Mutating a minibinder against bacterial FolD

The target was the bacterial bifunctional protein FolD.

Target sequence: MPYRRSDSTQGARRLSGKEPAAAARAAAKRRVDELRAAGVVPLLALVSVGEDPASQIYMKRKTEACAEAGIEVRRVAIPQGADTRSVVDRVRALGDDPAVHGILVQLPLAPPAERQAVLEAVPPHKDVDGFHPENAGRLATGLPGFVPATPKGILELLRYHQLPLAGKHAVVLGRSNIVGRPTATLLSTRGVDMTVTLGHSASGPALQSLAREADLLIAAIGKPEMVTGDWVKPGAVVVDVGIHRVPAEKGTRITGDVEVATVAPLASAYTPVPGGVGPMTVAMVVVSTVLAAERQMAGIRV

Starting binder sequence: MKKVEKKDLDDEVRFIIFRFILARFGSGKGDVFEDKDGNYYVEVNGKTYKLKDSKKAKEENDGVEFLTSDEIIKLFEEVS

Predicted complex (target, then binder):
Amino acid sequence: MPYRRSDSTQGARRLSGKEPAAAARAAAKRRVDELRAAGVVPLLALVSVGEDPASQIYMKRKTEACAEAGIEVRRVAIPQGADTRSVVDRVRALGDDPAVHGILVQLPLAPPAERQAVLEAVPPHKDVDGFHPENAGRLATGLPGFVPATPKGILELLRYHQLPLAGKHAVVLGRSNIVGRPTATLLSTRGVDMTVTLGHSASGPALQSLAREADLLIAAIGKPEMVTGDWVKPGAVVVDVGIHRVPAEKGTRITGDVEVATVAPLASAYTPVPGGVGPMTVAMVVVSTVLAAERQMAGIRV
Amino acid sequence: MKKVEKKDLDDEVRFIIFRFILARFGSGKGDVFEDKDGNYYVEVNGKTYKLKDSKKAKEENDGVEFLTSDEIIKLFEEVS
Repeated sequence: MPYRRSDSTQGARRLSGKEPAAAARAAAKRRVDELRAAGVVPLLALVSVGEDPASQIYMKRKTEACAEAGIEVRRVAIPQGADTRSVVDRVRALGDDPAVHGILVQLPLAPPAERQAVLEAVPPHKDVDGFHPENAGRLATGLPGFVPATPKGILELLRYHQLPLAGKHAVVLGRSNIVGRPTATLLSTRGVDMTVTLGHSASGPALQSLAREADLLIAAIGKPEMVTGDWVKPGAVVVDVGIHRVPAEKGTRITGDVEVATVAPLASAYTPVPGGVGPMTVAMVVVSTVLAAERQMAGIRV
Repeated sequence: MKKVEKKDLDDEVRFIIFRFILARFGSGKGDVFEDKDGNYYVEVNGKTYKLKDSKKAKEENDGVEFLTSDEIIKLFEEVS
């Protein structure tokens, strides 16, 4: 029995993302220092289309983390109303610029720009978010490539906290191309060796019963506190990918997809919101940008 | 020992060698050699370094991207 049972009188272990994220950023900074000493300044192009307020917060955090590590950030803010072709042309120009090592397209894109065409315009070897179909295919087939930041961060968070994974059952709730699908693929990859169930809104009434079979439950539903204790096997590890600003008596509060009050008495461990998956996601953007610069300097095409 | 062109290296071996030369010497410049047993060697500034487990480097791509510079350097031993 690799995970602690829920009969603990002290409650579930809190799986902080702050310490592993800081460790990942510090290791990345040393590698940036090496590149800079050799005359190479890693550079991330951070592309947005429109003025989405949540996107501005996410981009600010990524910019700050990159700057701390010594990565240059080139902000490319494209006005609302830009068509797909004009956005693609800007992204291709960044792809052709040898000074640009990573390109991150902040979603969502304001209309009329079409998401898929813009994401496919990012060269796979600069695609630090791992959303290009080539990187998704490389992940699916166990080949080296870029993995999306949140799934990558989840795996690193679990490893930092020394949670045994091989031979255990993971249930991933949510099937987005950003989190759910790549997380399910990553956890089932050779060397991670989990059995994975991918659940979603079309899974039907059995979904909650499937979730209760999980040793590891990944909540990426995008609905505030939908994952209650009724979804959780005693002793499970629960990873909360969600982040929501919801009404509170005075202003707002931050919560995830997991109702901690009912889950923590049952779980052996859980990730907090804030301070869990979010910090890891930001740290993995830094890690992937350094990796992109290193691979390009080594002459590796992906 | 036979000289190996960088383009003929597996990407993971190529990456590890690049990281080593950069971390240890501050450049990406060095010559790569292979012995008859498949072991890789790097020659920089008249000194030779052996990649301790060249077979493991080719087969294990998990976690290489997270190795620290100190961990990368420890994958090599000076042999001359």

Every structure here was predicted, and every statement about binding was inferred from those models, with nothing measured.

1. The binder mutation R19Y sharply decreased predicted affinity. In the starting design, R19 on the binder's first helix formed a salt bridge with target E294 and lay against target R31, despite their like charges. With tyrosine there, the binder could not be placed reliably on the target, possibly because a neutral ring cannot replace that salt bridge. The starting sequence remained the working design.

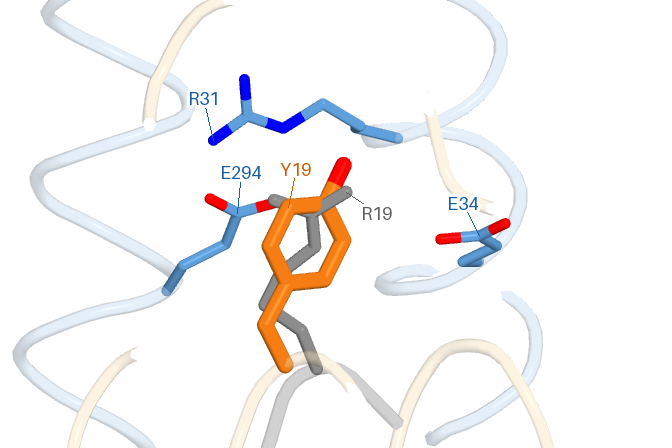
Binder mutation R19Y is shown near target R31, E34 and E294, with the old side chain in gray, the new one in orange and target residues in blue. Only one of the repeated predictions is pictured each time, with dashes for its possible hydrogen bonds; the text counts only contacts that most of the models share.

2. With R14M/F66Q, predicted binding was essentially unchanged. On the first helix, binder R14 had hydrogen-bonded to the backbone of target A298 and touched G299, whereas methionine rested on target I300. Binder F66, in a loop, had lain against target K152, E156, M284 and V287, while glutamine found no lasting partner. Either the old contacts mattered little or the mutations offset each other, and neither was kept.

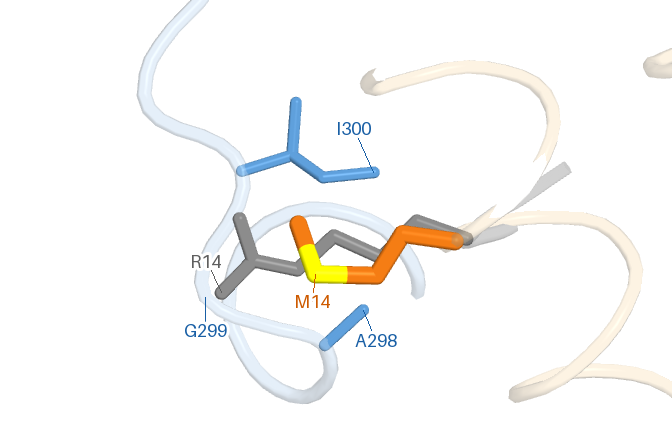
Binder mutation R14M is shown with target A298, G299 and I300.

3. The pair A23K/G26D was predicted to weaken binding. Binder A23, on the first helix, and G26, in the following loop, had only grazed the target. The lysine gained a salt bridge with target E34 and the aspartate met target A37, but binder R19 lost its packing against target E294, and binder N61 left target P144. Those losses may have outweighed the gains, and the pair was dropped.

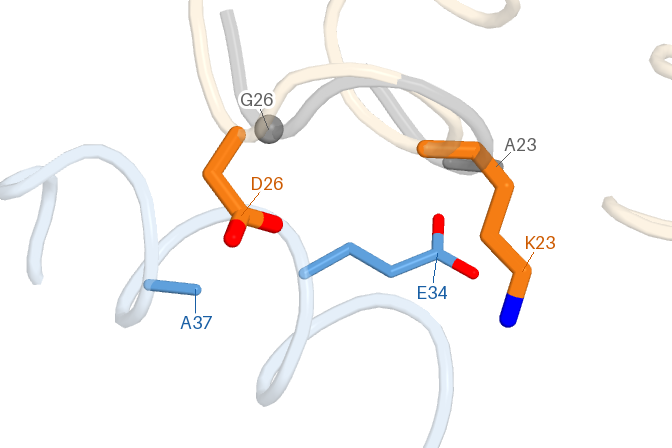
Binder mutations A23K/G26D appear beside target E34 and A37.

4. The D11V/L67D variant scored below the working design. Valine on the first helix kept the contact D11 had made with target I300 and added P144. In the loop, binder L67 had only brushed target R31, and its replacement put a negative charge near target E156. Repulsion there could explain the result, as could contacts lost elsewhere, including the backbone hydrogen bond between binder E65 and target R31. Neither mutation went forward.

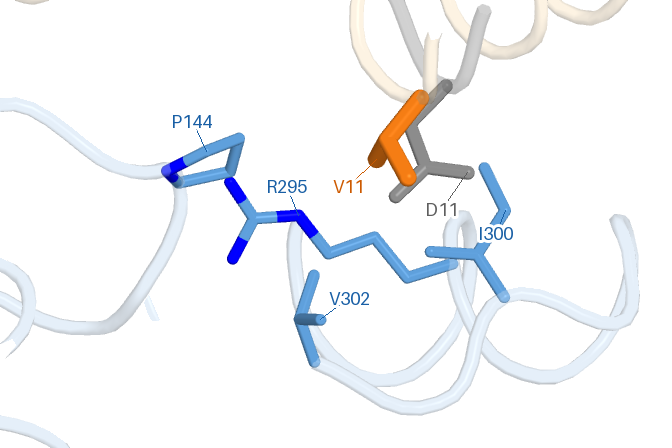
Binder mutation D11V is shown among target P144, R295, I300 and V302.

5. R19Q made the modelled interaction much weaker. Glutamine is polar and flexible, but it is shorter than arginine and lacks the charge that paired with target E294, and no dependable binding arrangement emerged. Since tyrosine had fared similarly, the likely problem was the loss of arginine's charge or reach. The working design kept R19.

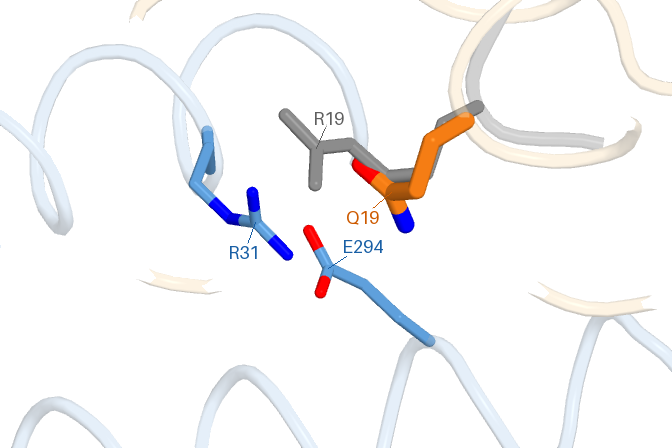
Binder mutation R19Q appears with target R31 and E294.

6. A binder carrying L22Y/F66Y was predicted to bind far worse. L22 on its first helix had nestled against target E34 and L35, and F66 against the target patch around K152 and M284. The variant had no trustworthy placement, so its contacts could not be read. Either tyrosine might have brought unwelcome bulk or polarity, and this step could not separate them. The pair was set aside.

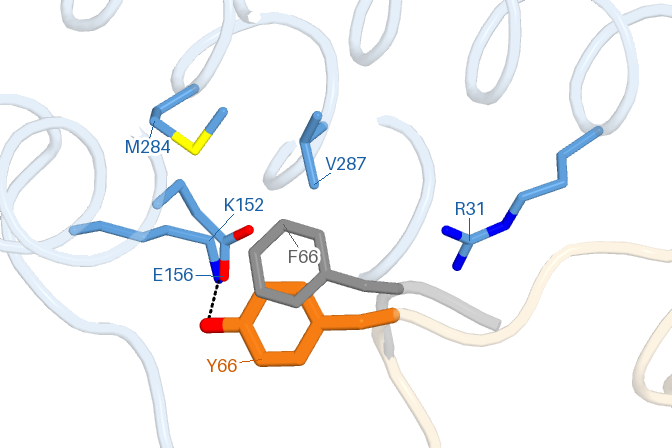
Binder mutation F66Y is shown with target R31, K152, E156, M284 and V287.

7. G28L increased predicted affinity. The glycine, in the loop after the binder's first helix, had made no consistent contact, whereas leucine reached target A38 and V40. Covering these small nonpolar side chains with a hydrophobic one plausibly extended the interface. The mutation came alone, so the gain could be assigned to it, and it entered the working design.

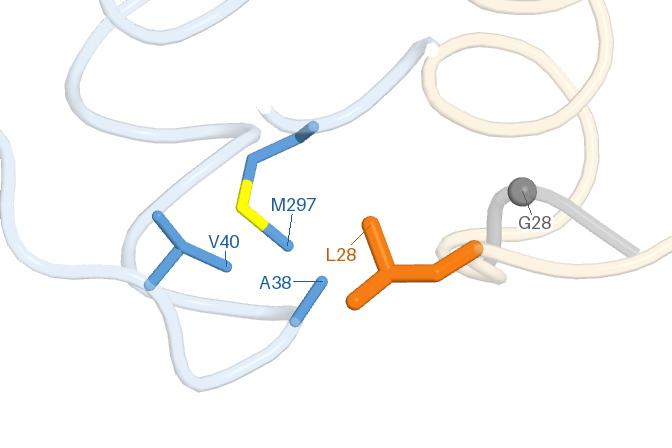
Binder mutation G28L appears near target A38, V40 and M297.

8. L22H was predicted to weaken binding greatly. Leucine had fitted against target E34 and L35, and with histidine the complex could not be modelled with confidence. A flat, polar ring probably suited this spot less well than an aliphatic side chain. That also made L22Y a plausible cause of the result in step 6, without proving it. L22 stayed.

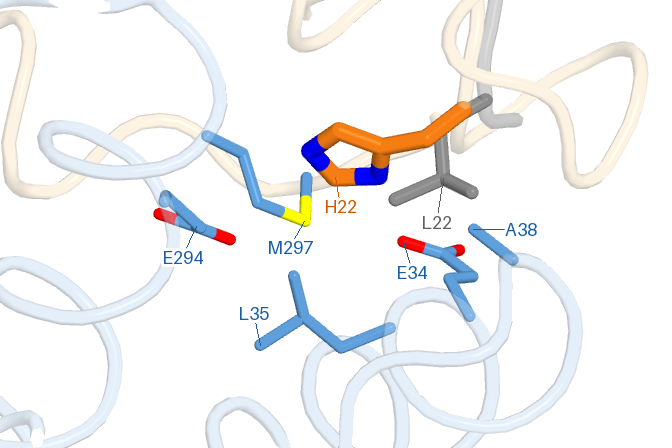
Binder mutation L22H is shown amid target E34, L35, A38, E294 and M297.

9. With G26K/D62R, the modelled interaction got stronger. Where binder G26 had scarcely reached target A38, lysine lay along target E34 and A37, and its length and positive charge may have suited that acidic neighbor. Binder loop position 62 merely traded a glancing contact with target R190 for one with R159. On the third helix, binder S69 gained packing and D70 a salt bridge with target R30, while binder F66 lost target V287. Neither mutation could be credited alone, and both were carried forward.

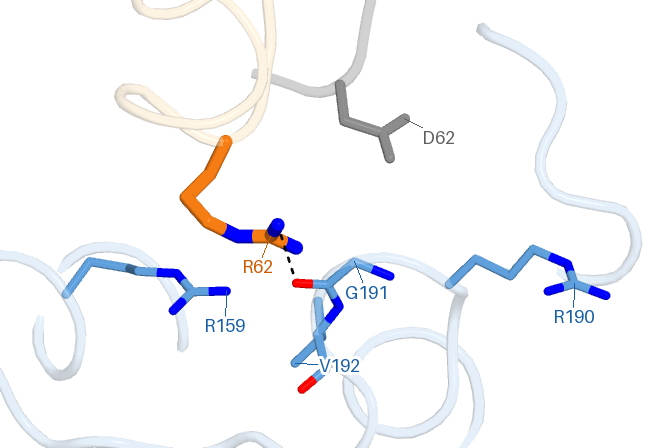
Binder mutation D62R is shown near target R159, R190, G191 and V192, with the old binder laid onto the new pose.

10. R19Q/R62F scored far below the working design. Binder Q19 hydrogen-bonded to target E294 in place of arginine's salt bridge and packing, and F62 made no stable contact where R62 had skimmed target R159. Binder V64 gained a backbone hydrogen bond with target R31, but S69 and D70 lost their contacts with target R30. Given step 5, R19Q was the likelier cause, suggesting that a neutral hydrogen bond could not stand in for the charge pair. Both mutations were discarded.

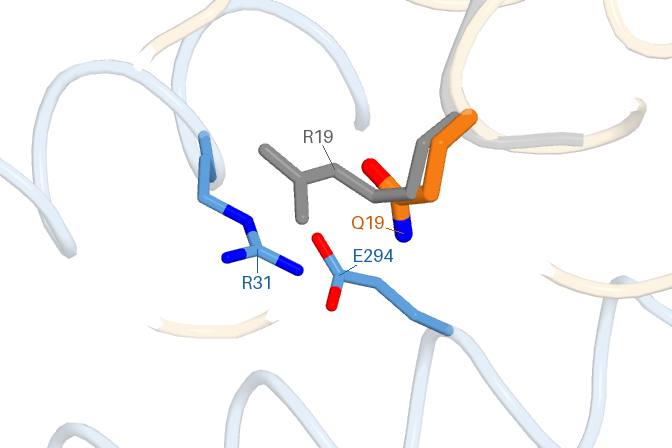
Binder mutation R19Q is drawn beside target R31 and E294.

11. F18Y/L67R left predicted affinity about where it was. On the first helix, binder F18 had covered target E294, M297 and A298, but tyrosine retained only A298. Binder R67 formed a salt bridge with target E156 and touched V287, though it also approached the positive K152. Binder R14, R19 and L28 each lost some packing. Gains and losses may have cancelled, and the working design did not change.

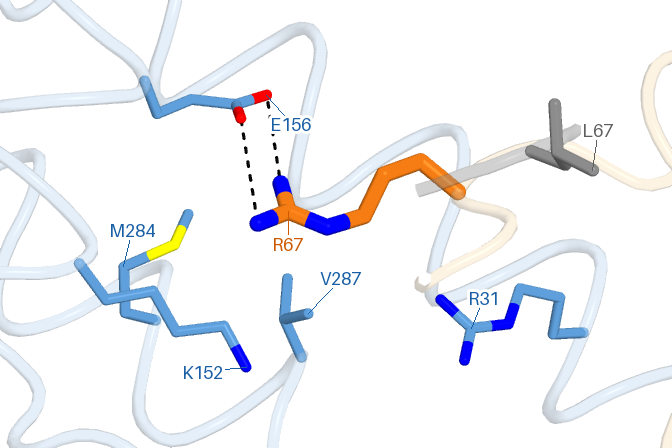
Binder mutation L67R appears among target R31, K152, E156, M284 and V287.

12. The E65R/F66Y variant was predicted to bind better. Binder E65 had made a backbone hydrogen bond with target R31, a salt bridge with K152 and a contact with L291, whereas arginine only grazed target R159. The binder shifted on the target, with Y66 settling on target L291 instead of the patch F66 had used, and binder E12 gaining contact with target P144. The ring may have found a better seat on leucine, though the contacts alone did not clearly explain the gain. Both mutations joined the working design.

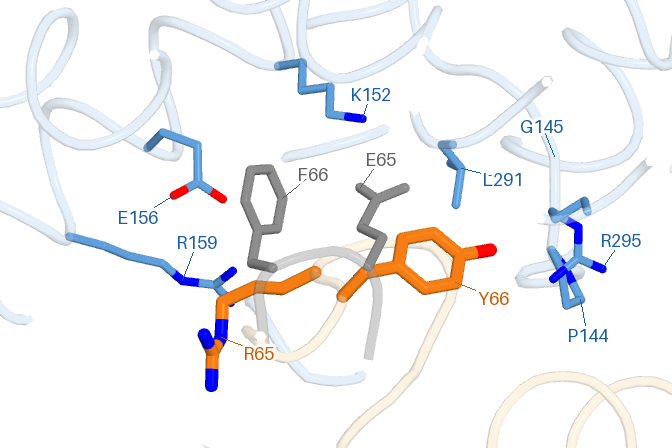
Binder mutations E65R/F66Y are shown with target P144, K152, E156, R159, L291 and R295.

13. Predicted affinity decreased steeply with F15K/F18V. On the first helix, binder F15 had rested against target L291, E294, R295 and I300, and F18 against E294, M297 and A298. The variant yielded no credible docking arrangement. Exchanging one ring for a charge and the other for a small side chain probably dismantled a central nonpolar surface, although their separate effects were unknown. Both phenylalanines were retained.

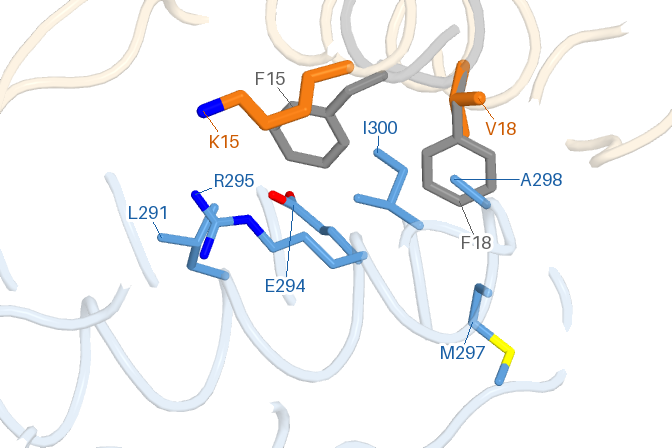
Binder mutations F15K/F18V appear against target L291, E294, R295, M297, A298 and I300.

14. L28I/R65E made the modelled interaction weaker. Isoleucine, which branches closer to the backbone, hardly reached target A38, where leucine had sat snugly. Restored binder E65 recovered its backbone hydrogen bond with target R31 and its contact with L291, but the binder shifted again, parting Y66 from target L291 and E12 from target P144. This suggested that the placement of Y66 depended on its neighbor, though L28I could also have caused the decline. Neither mutation was adopted.

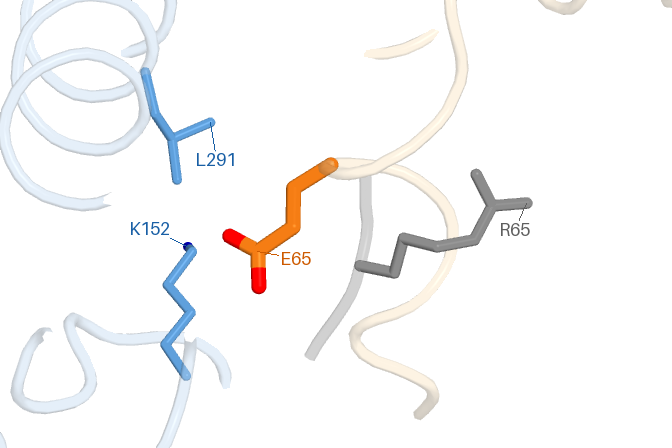
Binder mutation R65E is shown near target K152 and L291, with the old binder superimposed on the new pose.

The best design overall came from step 12 and carried G26K/G28L/D62R/E65R/F66Y. It was predicted to bind far better than the starting design, and its interface was modelled with confidence.

Final binder sequence: MKKVEKKDLDDEVRFIIFRFILARFKSLKGDVFEDKDGNYYVEVNGKTYKLKDSKKAKEENRGVRYLTSDEIIKLFEEVS

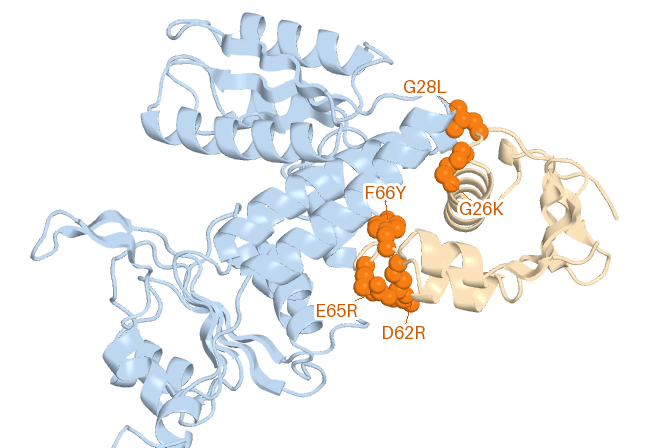
The whole final complex is shown with the target in pale blue, the binder in pale orange and the side chains that differ from the start as orange spheres.

Taken together, the predictions favored a binder whose first helix carried the interface. That meant aromatic side chains at binder positions 15 and 18 against the target stretch from L291 to I300, arginine at 19 paired with target E294, and leucine at 22 against target E34 and L35. Tyrosine at 18 and methionine at 14 appeared tolerable, though each was seen only alongside another mutation.

Around that core, the predictions favored loops that reached the target. Leucine at binder position 28, beside target A38, had the clearest support. Lysine at 26 along target E34 and A37, and tyrosine at 66 on target L291, were favored together with arginines at binder positions 62 and 65, respectively, which themselves made little contact.

The models argued against neutral replacements for binder R19, polar rings at 22, losing the aromatic rings at 15 and 18 together and, less certainly, an acidic side chain near target E156. New salt bridges at the edge brought no predicted benefit in variants that also lost packing along the binder's first helix.